# Side-chain swaps in an antibody against a general stress protein 17M-like domain

The starting design is an antibody Fv, modelled against an acidic, largely helical face of a general stress protein 17M-like domain-containing protein.

Target sequence: MKPAVKEFHDDTELMAEVRRQASSGISKHDLYVVSHDDDRTERVAGATDANEPADLNELVGTRYTKKGEELRAIFEEFDFSSDEASDLEEKLDHGKILLLINT

Starting design: VH: QVQLVESGGGVAQPGRSLRLSCAASGFAVKDHIMHWVRQAPGKGLEWVAGITVLLGKTYYTDSVKGRFTISRDNSRSTLYLDINSLRAEDTAVYYCARTVFLDDGSSKFLWGLGTLVTVSS VL: DIQVTQSPSSLSAFVGDRVTITCRASQGIKNHLNWYQQKPGRAPKLLISSASILQRGVPSRFTASGSGTHFTLTISSLQPEDFATYYCQQYYSHLAPAFGGGTKVDIK

The predicted pose of the binder on its target:
């Protein structure tokens, strides 16, 4: 069954939605964050900073930072068609971050 | 060194069962999309089954659904194909394969050596 | 399921001939097509990825093109070592990739 997909331009909006889902009772193991493997990975991985909240890792079960065809294969694993996976991957190429809600 | 080695092939009678194994070295099976591909004598390549990384979902070509089961043992880094209710048309060389994602945005198979299954009465 | 069909199923040609093999997909697959060469008793060898990218060590007489639903592999000057069966493979569906039926190339 395909998860619901929400897209974001920045980490602040993403974290707000993740907290809202958690507050509504969605398990962290049903939340997946997918992003392109680029300079964003360095910024989000700032969780190694002692003052940076590791909120995302605490609120979502899995995070994927991958490239191209591997991203498409991940979406296919979640029951998206090859066309849908290609469209979702294109959003990631344009700097979007995706939250998958797999309930 | 990255390598895939199949075993468990041989001669079997119709209606019997057989387990093929694929030992992976140089990488962990759990981290990659894995496949079985078969080739009947004098025939083309046929993708048979696959297993996914994250959710462990399994997929099969229509002709083997309900008879074949792909599985993996991540602690042994081994892929399996359980073939039940063997038929003459299952006679083939069976290849284990791994999807390899390339930096240029393409993908390919890393192929094993193949193991022959012969179904004869 | 994304099917691919290959033509011709076999051909014979003289050394030096130009040979063209075609592969058609049942739906658009962009450039997600590989070409493999297989010689008897061996596993397939990747020749071309992404519809047109020549793999390292593959002779330049091999070229390929296409996108969407129509793809070609061309051998510009057939050599004796090119006796083999050639397969296209779509990987637009990574979890259920499919192979063409193969093209057997015999040298006259």
């Amino acid at each position: 069954m395909k998860p619901a997909v929400k897209e974001f331009h920045d980490d602040t909006e993403l974290m707000a939605e993740v907290r809202r889902q958690a507050s509504s009772g969605i398990s962290k193991h049903d939340l997946y964050v997918v992003s392109h493997d680029d300079d964003r990975t360095e910024r989000v991985a700032g969780a190694t900073d002692a003052n940076e909240p590791a909120d995302l890792n605490e609120l979502v079960g899995t995070r994927y930072t991958k490239k191209g065809e591997e991203l498409r294969a991940i979406f296919e694993e979640f029951d998206f068609s090859s066309d849908e996976a290609s469209d979702l991957e294109e959003k990631l190429d344009h700097g979007k971050i995706l939250l998958l809600i797999n309930t | 060194q990255v390598q895939l080695v199949e075993s468990g092939g041989g001669v079997a009678q119709p209606g019997r069962s057989l387990r093929l194994s694929c030992a992976a070295s140089g990488f962990a099976v759990k981290d990659h999309i894995m496949h079985w591909v078969r080739q009947a004598p004098g025939k083309g390549l046929e993708w048979v089954a696959g297993i996914t990384v994250l959710l462990g979902k399994t997929y099969y070509t229509d002709s083997v659904k309900g008879r074949f089961t792909i599985s993996r043992d991540n602690s042994r880094s081994t892929l399996y194909l359980d073939i039940n209710s063997l038929r003459a048309e299952d006679t083939a060389v069976y290849y284990c394969a791994r999807t390899v994602f390339l930096d240029d945005g393409s993908s390919k198979f890393l192929w094993g050596l193949g193991t022959l299954v012969t179904v004869s009465s | 399921d994304i099917q691919v069909t290959q033509s011709p199923s076999s051909l014979s040609a003289f050394v030096g001939d130009r040979v063209t093999i075609t592969c058609r997909a049942s739906q658009g697959i962009k450039n997600h097509l590989n070409w493999y060469q297989q010689k008897p008793g061996r596993a397939p060898k990747l020749l071309i990825s992404s519809a047109s990218i020549l793999q390292r060590g593959v002779p330049s007489r091999f070229t390929a093109s296409g996108s969407g639903t129509h793809f070609t592999l061309t051998i510009s000057s057939l050599q004796p070592e090119d006796f083999a069966t050639y397969y296209c493979q779509q990987y637009y569906s990574h979890l259920a990739p499919a192979f063409g039926g193969g093209t057997k190339v015999d040298i006259k």

Antibody residues carry H: for the heavy chain or L: for the light chain, numbered sequentially along each, and target residues have no prefix. CDR-H2 gathers around E77, with hydrogen bonds from H:T52 and the backbones of H:L54 and H:L55, while H:K57 forms a salt bridge with D79. In CDR-H3, H:F101 lies across E69, E70 and A73. CDR-L3 stretches from E69 past E76 to S82 and D83, and CDR-L1 reaches E69 and S86.

All structures and changes in binding here are predictions, and none has been measured. Each design is made from and compared with the template, meaning the best design so far.

1. What does H:L54H do in CDR-H2? The calculation favors it, and it becomes the template. The leucine rests against Y64, I74 and E77. The histidine keeps Y64, E77 and the backbone hydrogen bond to E77, but loses I74 in this model. A partly polar ring may suit a spot between a tyrosine and a glutamate, although no new contact explains the gain.

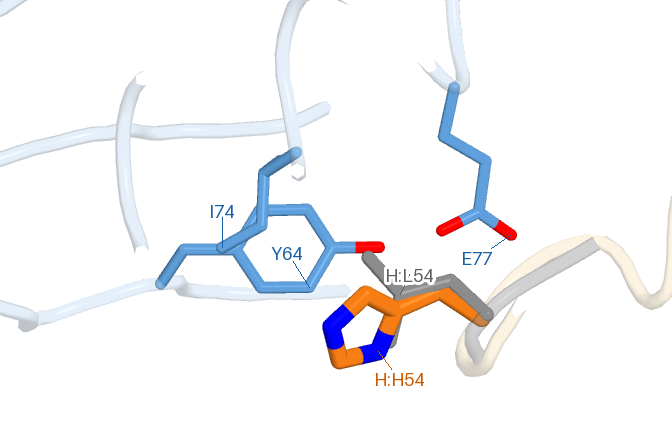
H:L54H beside Y64, I74 and E77, with the old side chain in gray, the new one in orange and target residues in blue. Each close-up shows one of several predicted models, with close polar atoms joined by dashes; the text counts only contacts that most of the models share.

2. How does H:G56I/H:K108A/L:L95R fare? It is favored, and all three swaps enter the template. In CDR-L3, L:L95 leans on E76 and E77, whereas the arginine hydrogen-bonds to the backbones of E76 and F80 and engages E76 through its own backbone. Nearby, L:Y91 and L:Y92 gain backbone hydrogen bonds to R72, though L:H94 loses some contact with E76. The heavy-chain positions have little or no target contact before or after. Arginine, a positive hydrogen-bond donor on an acidic surface, is the likeliest contributor, but its effect is not isolated.

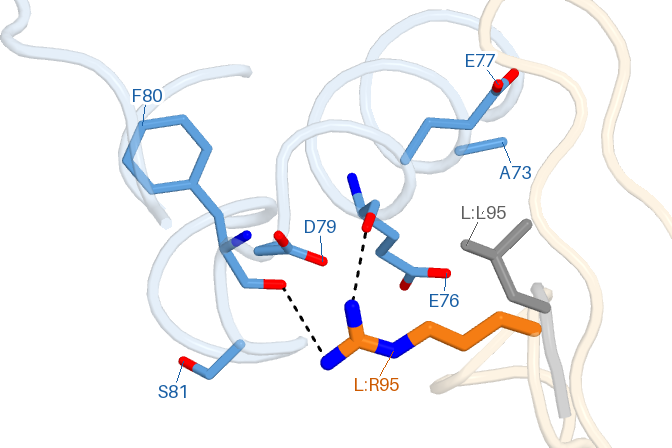
L:L95R among target residues including E76, E77, D79 and F80.

3. What follows from H:I33F/H:K57R/L:R95H? The calculation strongly disfavors it. In the template, H:I33 of CDR-H1 only grazes A73, H:K57 pairs with D79, and L:R95 bonds to the target backbone. The variant cannot be placed reliably, so its contacts are unknown. Crowding by phenylalanine or the shorter reach of histidine could be responsible, but neither can be singled out.

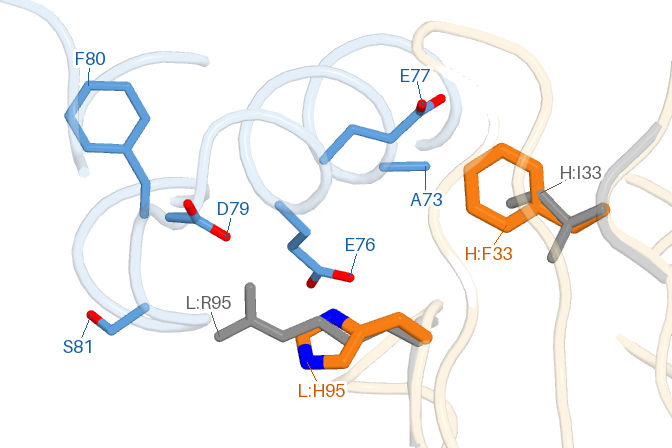
L:R95H and H:I33F laid onto the template's pose, near A73, E76, E77 and F80.

4. Where does H:I33M/H:F101K/L:Q27E stand against the template? It is strongly disfavored, and no dependable complex emerges. The swaps remove the ring that covers E69 and E70 and alter marginal contacts with A73 and, in CDR-L1, D83. Lysine might seem a natural partner for glutamates, but it lacks a broad, flat face, and L:E27 could be repelled by D83. Both explanations remain conjecture.

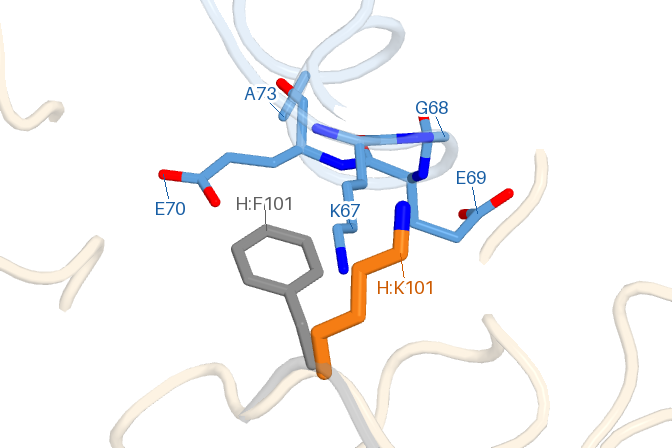
H:F101K overlaid on the template's pose, with E69, E70 and A73 nearby.

5. What is the effect of H:T52I alone? The calculation disfavors it. Threonine both touches E77 and hydrogen-bonds to it, while isoleucine, having no hydroxyl, keeps only the touch. The neighboring H:V53 also loses its backbone hydrogen bond to E77. Added contact between L:H94 and E76 does not make up the difference, which suggests that the hydroxyl helps organize CDR-H2 around E77.

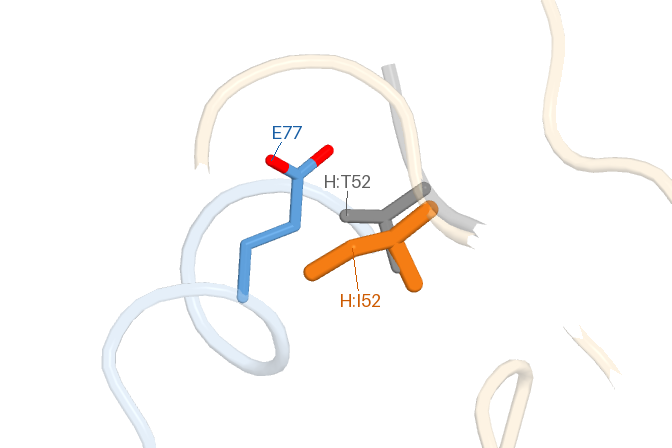
H:T52I next to the target's E77.

6. How does the calculation judge H:L55G/L:Y91W/L:R95Y? It strongly disfavors the design. In the template, H:L55 sits against E77 and F78, L:Y91 meets E69 and R72, and L:R95 bonds to E76 and F80. The variant has no trustworthy placement to compare with this. Glycine removes a contacting side chain while CDR-L3 takes on bulkier rings, and either change could unsettle the fit.

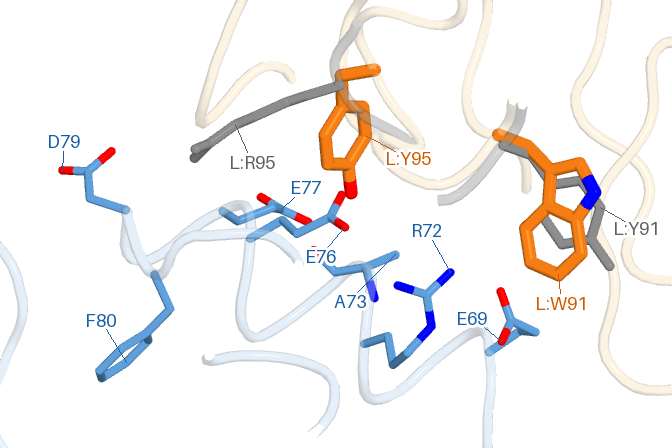
L:R95Y and L:Y91W superimposed on the template's pose, around E69, R72, E76 and F80.

7. What happens with H:H54Y/H:L55E/H:G105M? It is disfavored by a wide margin. The contacts change little: tyrosine meets Y64, I74 and E77 as the template's histidine does, glutamate keeps the leucine's partners, and methionine newly reaches K67. Elsewhere, L:R95 loses a hydrogen bond to E76 and L:H94 gains one. Charge is a plausible cause, since H:E55 puts a carboxylate against acidic E77 and nonpolar F78, but the other swaps may share the cost.

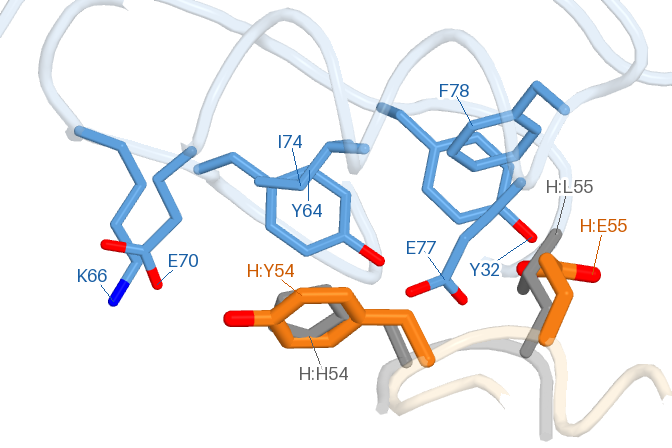
H:H54Y and H:L55E with Y64, I74, E77 and F78 among their neighbors.

8. What does H:I56K/H:S106H bring? The calculation finds it about level with the template, which is kept. The CDR-H2 position only brushes E77 and the CDR-H3 position only brushes E69, before and after. L:H94 trades some close contact for a hydrogen bond to R72. Positive charge that finds no partner appears to offer little, even near an acidic surface.

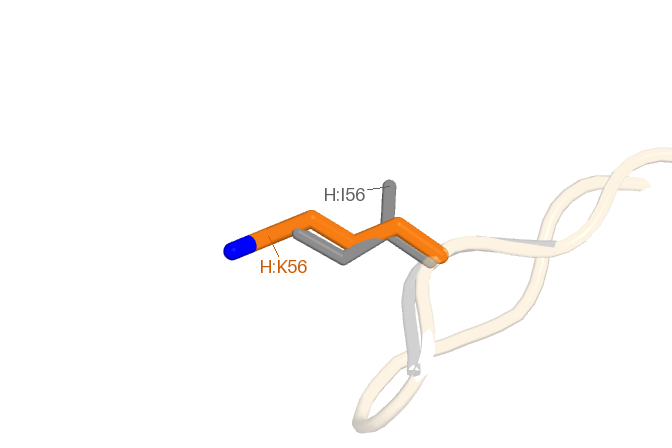
H:I56K, with no target residue close enough to be drawn.

9. What if H:H54L restores the starting residue? The swap is disfavored. Histidine lies against Y64, I74 and E77, whereas leucine now settles against Y32, Y64 and F78, keeping the backbone hydrogen bond to E77. The backbone of L:R95 also loses its bond to E76. This agrees with design 1, so histidine is preferred to leucine in two backgrounds, perhaps because it better suits the polar edge of this patch.

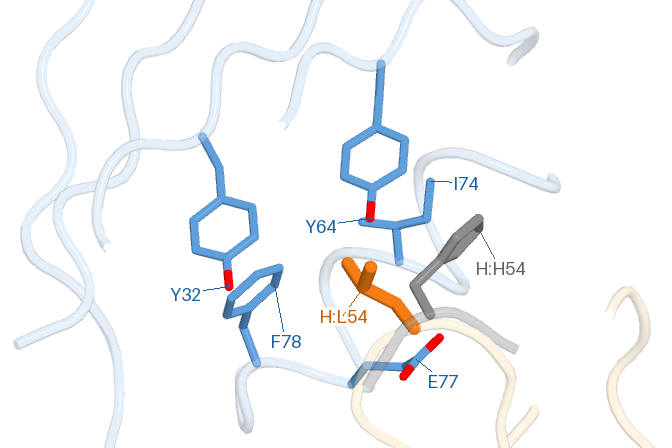
H:H54L amid Y32, Y64, I74, E77 and F78.

10. How does CDR-H2 respond to H:V53L/H:L55F/H:I56M? The calculation disfavors the combination. Each new residue does much what the old one does: the backbone bonds to E77 persist, phenylalanine covers E77 and F78, and methionine stays peripheral. The visible loss is the contact between H:H54 and I74. Reshaping its neighbors may nudge the histidine aside, though no single swap can be blamed.

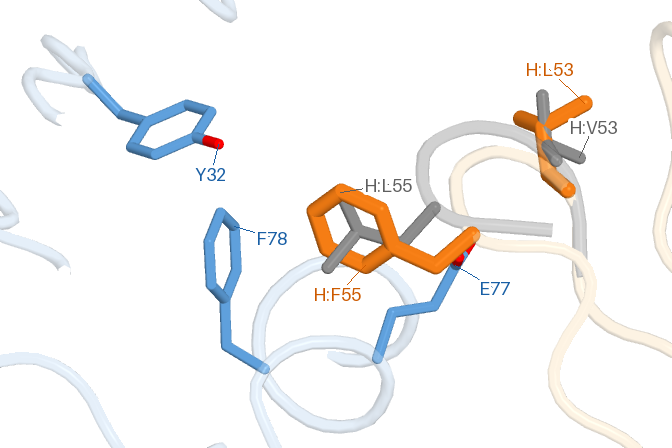
H:L55F and H:V53L near Y32, E77 and F78.

11. What comes of H:S107N in CDR-H3? It is strongly disfavored. Serine and asparagine alike hardly reach E69, so local contacts do not explain the result. Farther away, H:H54 leaves Y64 for the target's P53 and A54, H:V53 meets the target's L56, and L:Y91 and L:Y92 lose their backbone bonds to R72. The pattern suggests that a residue at the margin can affect how the whole antibody sits.

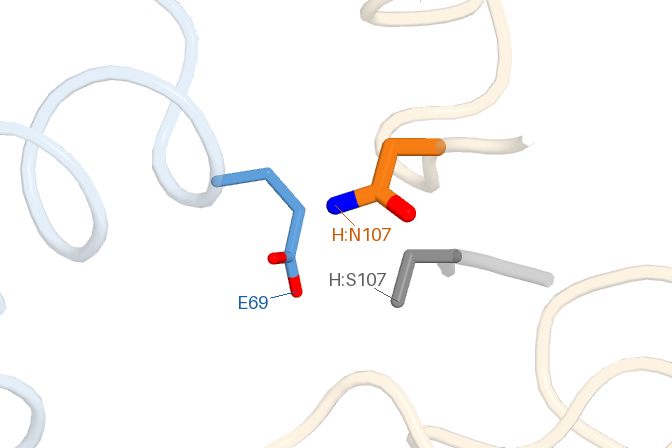
H:S107N shown with the target's E69.

12. How does L:Y91L/L:S93L turn out in CDR-L3? The calculation disfavors it heavily. The template's L:Y91 rests on E69 and bonds through its backbone to R72, while L:S93 skims E76 and S82. No reliable arrangement is found for the variant. Losing the aromatic ring, or putting a larger nonpolar group beside polar residues, might account for this.

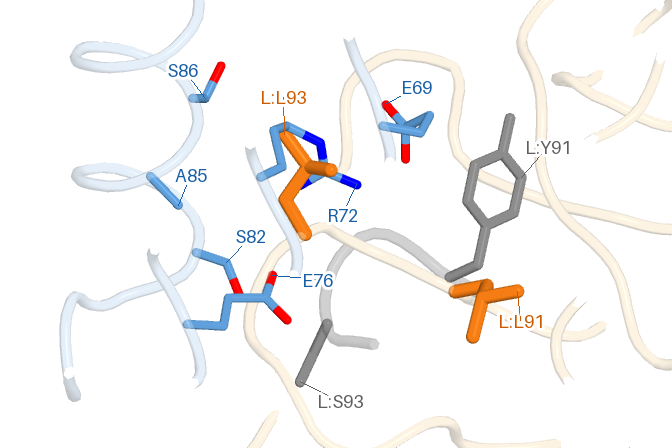
L:S93L and L:Y91L laid onto the template's pose, by E69, R72, E76 and S82.

13. What is the verdict on H:T52Y/H:I56L/L:R95F? It is strongly disfavored. Tyrosine still touches E77 but lacks the threonine's hydrogen bond, presumably because its hydroxyl sits too far out. Phenylalanine lies against E76 and E77 without the arginine's bonds to E76 and F80. H:L56 does gain a backbone bond to E77, but exchanging well-placed donors for large rings probably costs more than that returns.

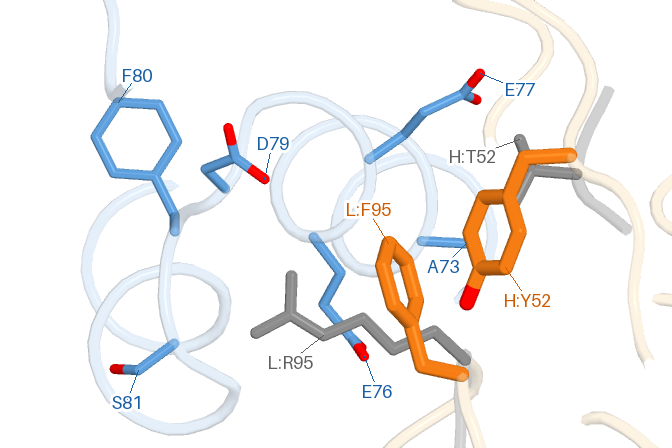
L:R95F and H:T52Y alongside E76, E77, D79 and F80.

14. How does H:Y59D/H:G105N compare? The calculation favors it, and both swaps join the template. In CDR-H3, glycine scarcely meets E69, whereas asparagine hydrogen-bonds to its backbone. In CDR-H2, tyrosine grazes E76, E77 and D79, and aspartate makes no lasting contact. L:H94 and L:R95 draw closer to E76, while the bonds from L:H32 to E69 and from L:R95 to F80 lapse. The new amide bond partner is an appealing explanation, but removing the tyrosine may also let CDR-L3 settle.

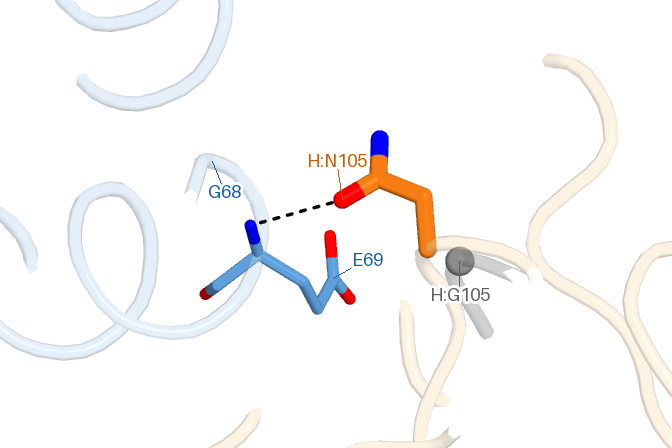
H:G105N beside G68 and E69.

15. What results from H:T52N/H:F101V/L:Y92S? The design is disfavored, and each swap gives something up. Asparagine, though polar, does not reproduce the threonine's hydrogen bond to E77. Valine reaches E69 and E70 but not A73. Serine keeps the backbone bonds to R72 and S82, yet loses the tyrosine's hydrogen bond to D83 and its coverage of S82, D83 and S86. L:K30 also lets go of S86. These losses may well add up.

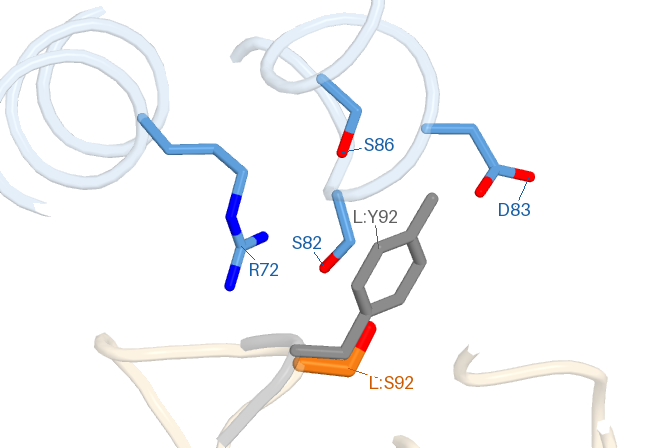
L:Y92S with R72, S82, D83 and S86.

16. Where does H:L55N/H:F101V/H:S106P lead? The calculation strongly disfavors it. Asparagine retains the leucine's contacts and adds a hydrogen bond to the E77 backbone, although H:K57 loses its own bond there. CDR-H3 largely disengages: neither valine nor proline holds a steady contact, and H:N105 releases E69. Since the same valine still touches the target in design 15, its companions probably matter, perhaps through proline restricting the loop's shape.

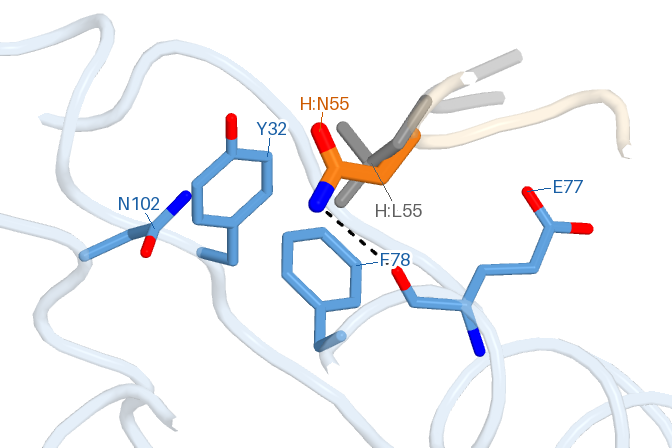
H:L55N near the target's Y32, E77, F78 and N102.

17. What does H:L55F do by itself? It is neither favored nor disfavored, so the template keeps leucine. Phenylalanine preserves the contacts with E77 and F78 and extends to M1 and Y32. L:Q27 gains a hydrogen bond to D83, while H:K57 no longer rests on E77. The site seems to accept a larger hydrophobic group without rewarding it. This points to the other swaps, or the combination, as the trouble in design 10, though the template has since changed.

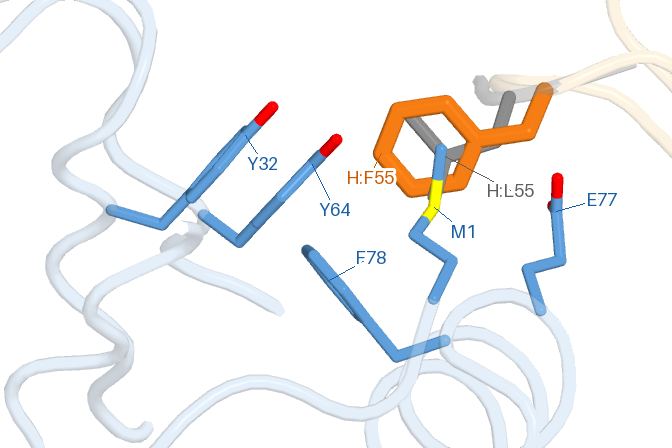
H:L55F among M1, Y32, Y64, E77 and F78.

18. How does H:S107G/L:R95Q fare? It is strongly disfavored. Glutamine keeps the arginine's interactions with E76 but, being neutral, cannot form the salt bridge to D79 seen in this template. Glycine gives up the serine's faint contact with E69, and CDR-H3 rearranges, with H:D104 engaging K67 and E69 as H:N105 loses its bond. Lost charge and a looser loop are both credible causes, and design 11 shows that replacing H:S107 can be costly alone.

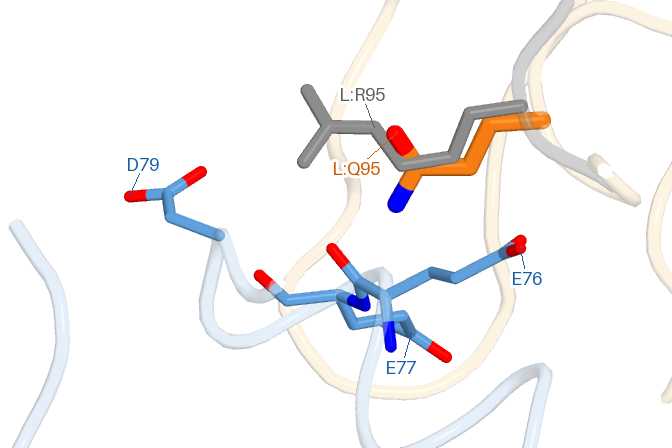
L:R95Q beside E76, E77 and D79.

The best overall is design 14, which carries H:L54H/H:G56I/H:Y59D/H:G105N/H:K108A/L:L95R. The calculation strongly favors it over the starting design and models its interface with confidence.

Final design: VH: QVQLVESGGGVAQPGRSLRLSCAASGFAVKDHIMHWVRQAPGKGLEWVAGITVHLIKTDYTDSVKGRFTISRDNSRSTLYLDINSLRAEDTAVYYCARTVFLDDNSSAFLWGLGTLVTVSS VL: DIQVTQSPSSLSAFVGDRVTITCRASQGIKNHLNWYQQKPGRAPKLLISSASILQRGVPSRFTASGSGTHFTLTISSLQPEDFATYYCQQYYSHRAPAFGGGTKVDIK

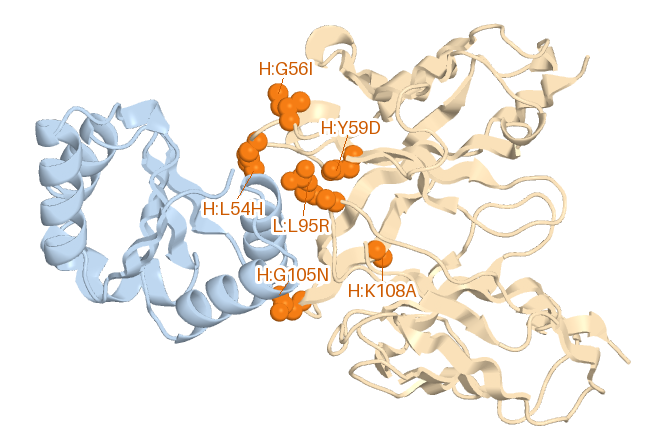
The whole final complex, with the target in pale blue, the antibody in pale orange and side chains that differ from the start as orange spheres.

The predictions favor a binder that surrounds E77 with hydrogen bonds from the CDR-H2 backbone and the small hydroxyl side chain of H:T52. Beside it, H:H54 is preferred to leucine against Y64 and I74, and H:L55 or a phenylalanine covers F78 about equally well. These side-chain preferences rest on single swaps and are the best supported.

Evidence from combined swaps points to long, positive side chains at H:K57 and L:R95 to pair with D79, and an amide at H:N105 for the E69 backbone. It also supports aromatic rings at H:F101 and L:Y91 over E69, and at L:Y92 along S82, D83 and S86. L:H94 bridges E69 and E76, but is never varied.

The predictions argue against removing the H:T52 hydroxyl or replacing H:S107, despite that serine's minimal contact. Less certainly, they discourage an acidic residue in place of H:L55, proline in place of H:S106, and rings or neutral side chains in place of L:R95. Extra bulk or positive charge alone brings no predicted gain in binding where it is tried, and this surface appears to reward donors and charges that reach a specific partner.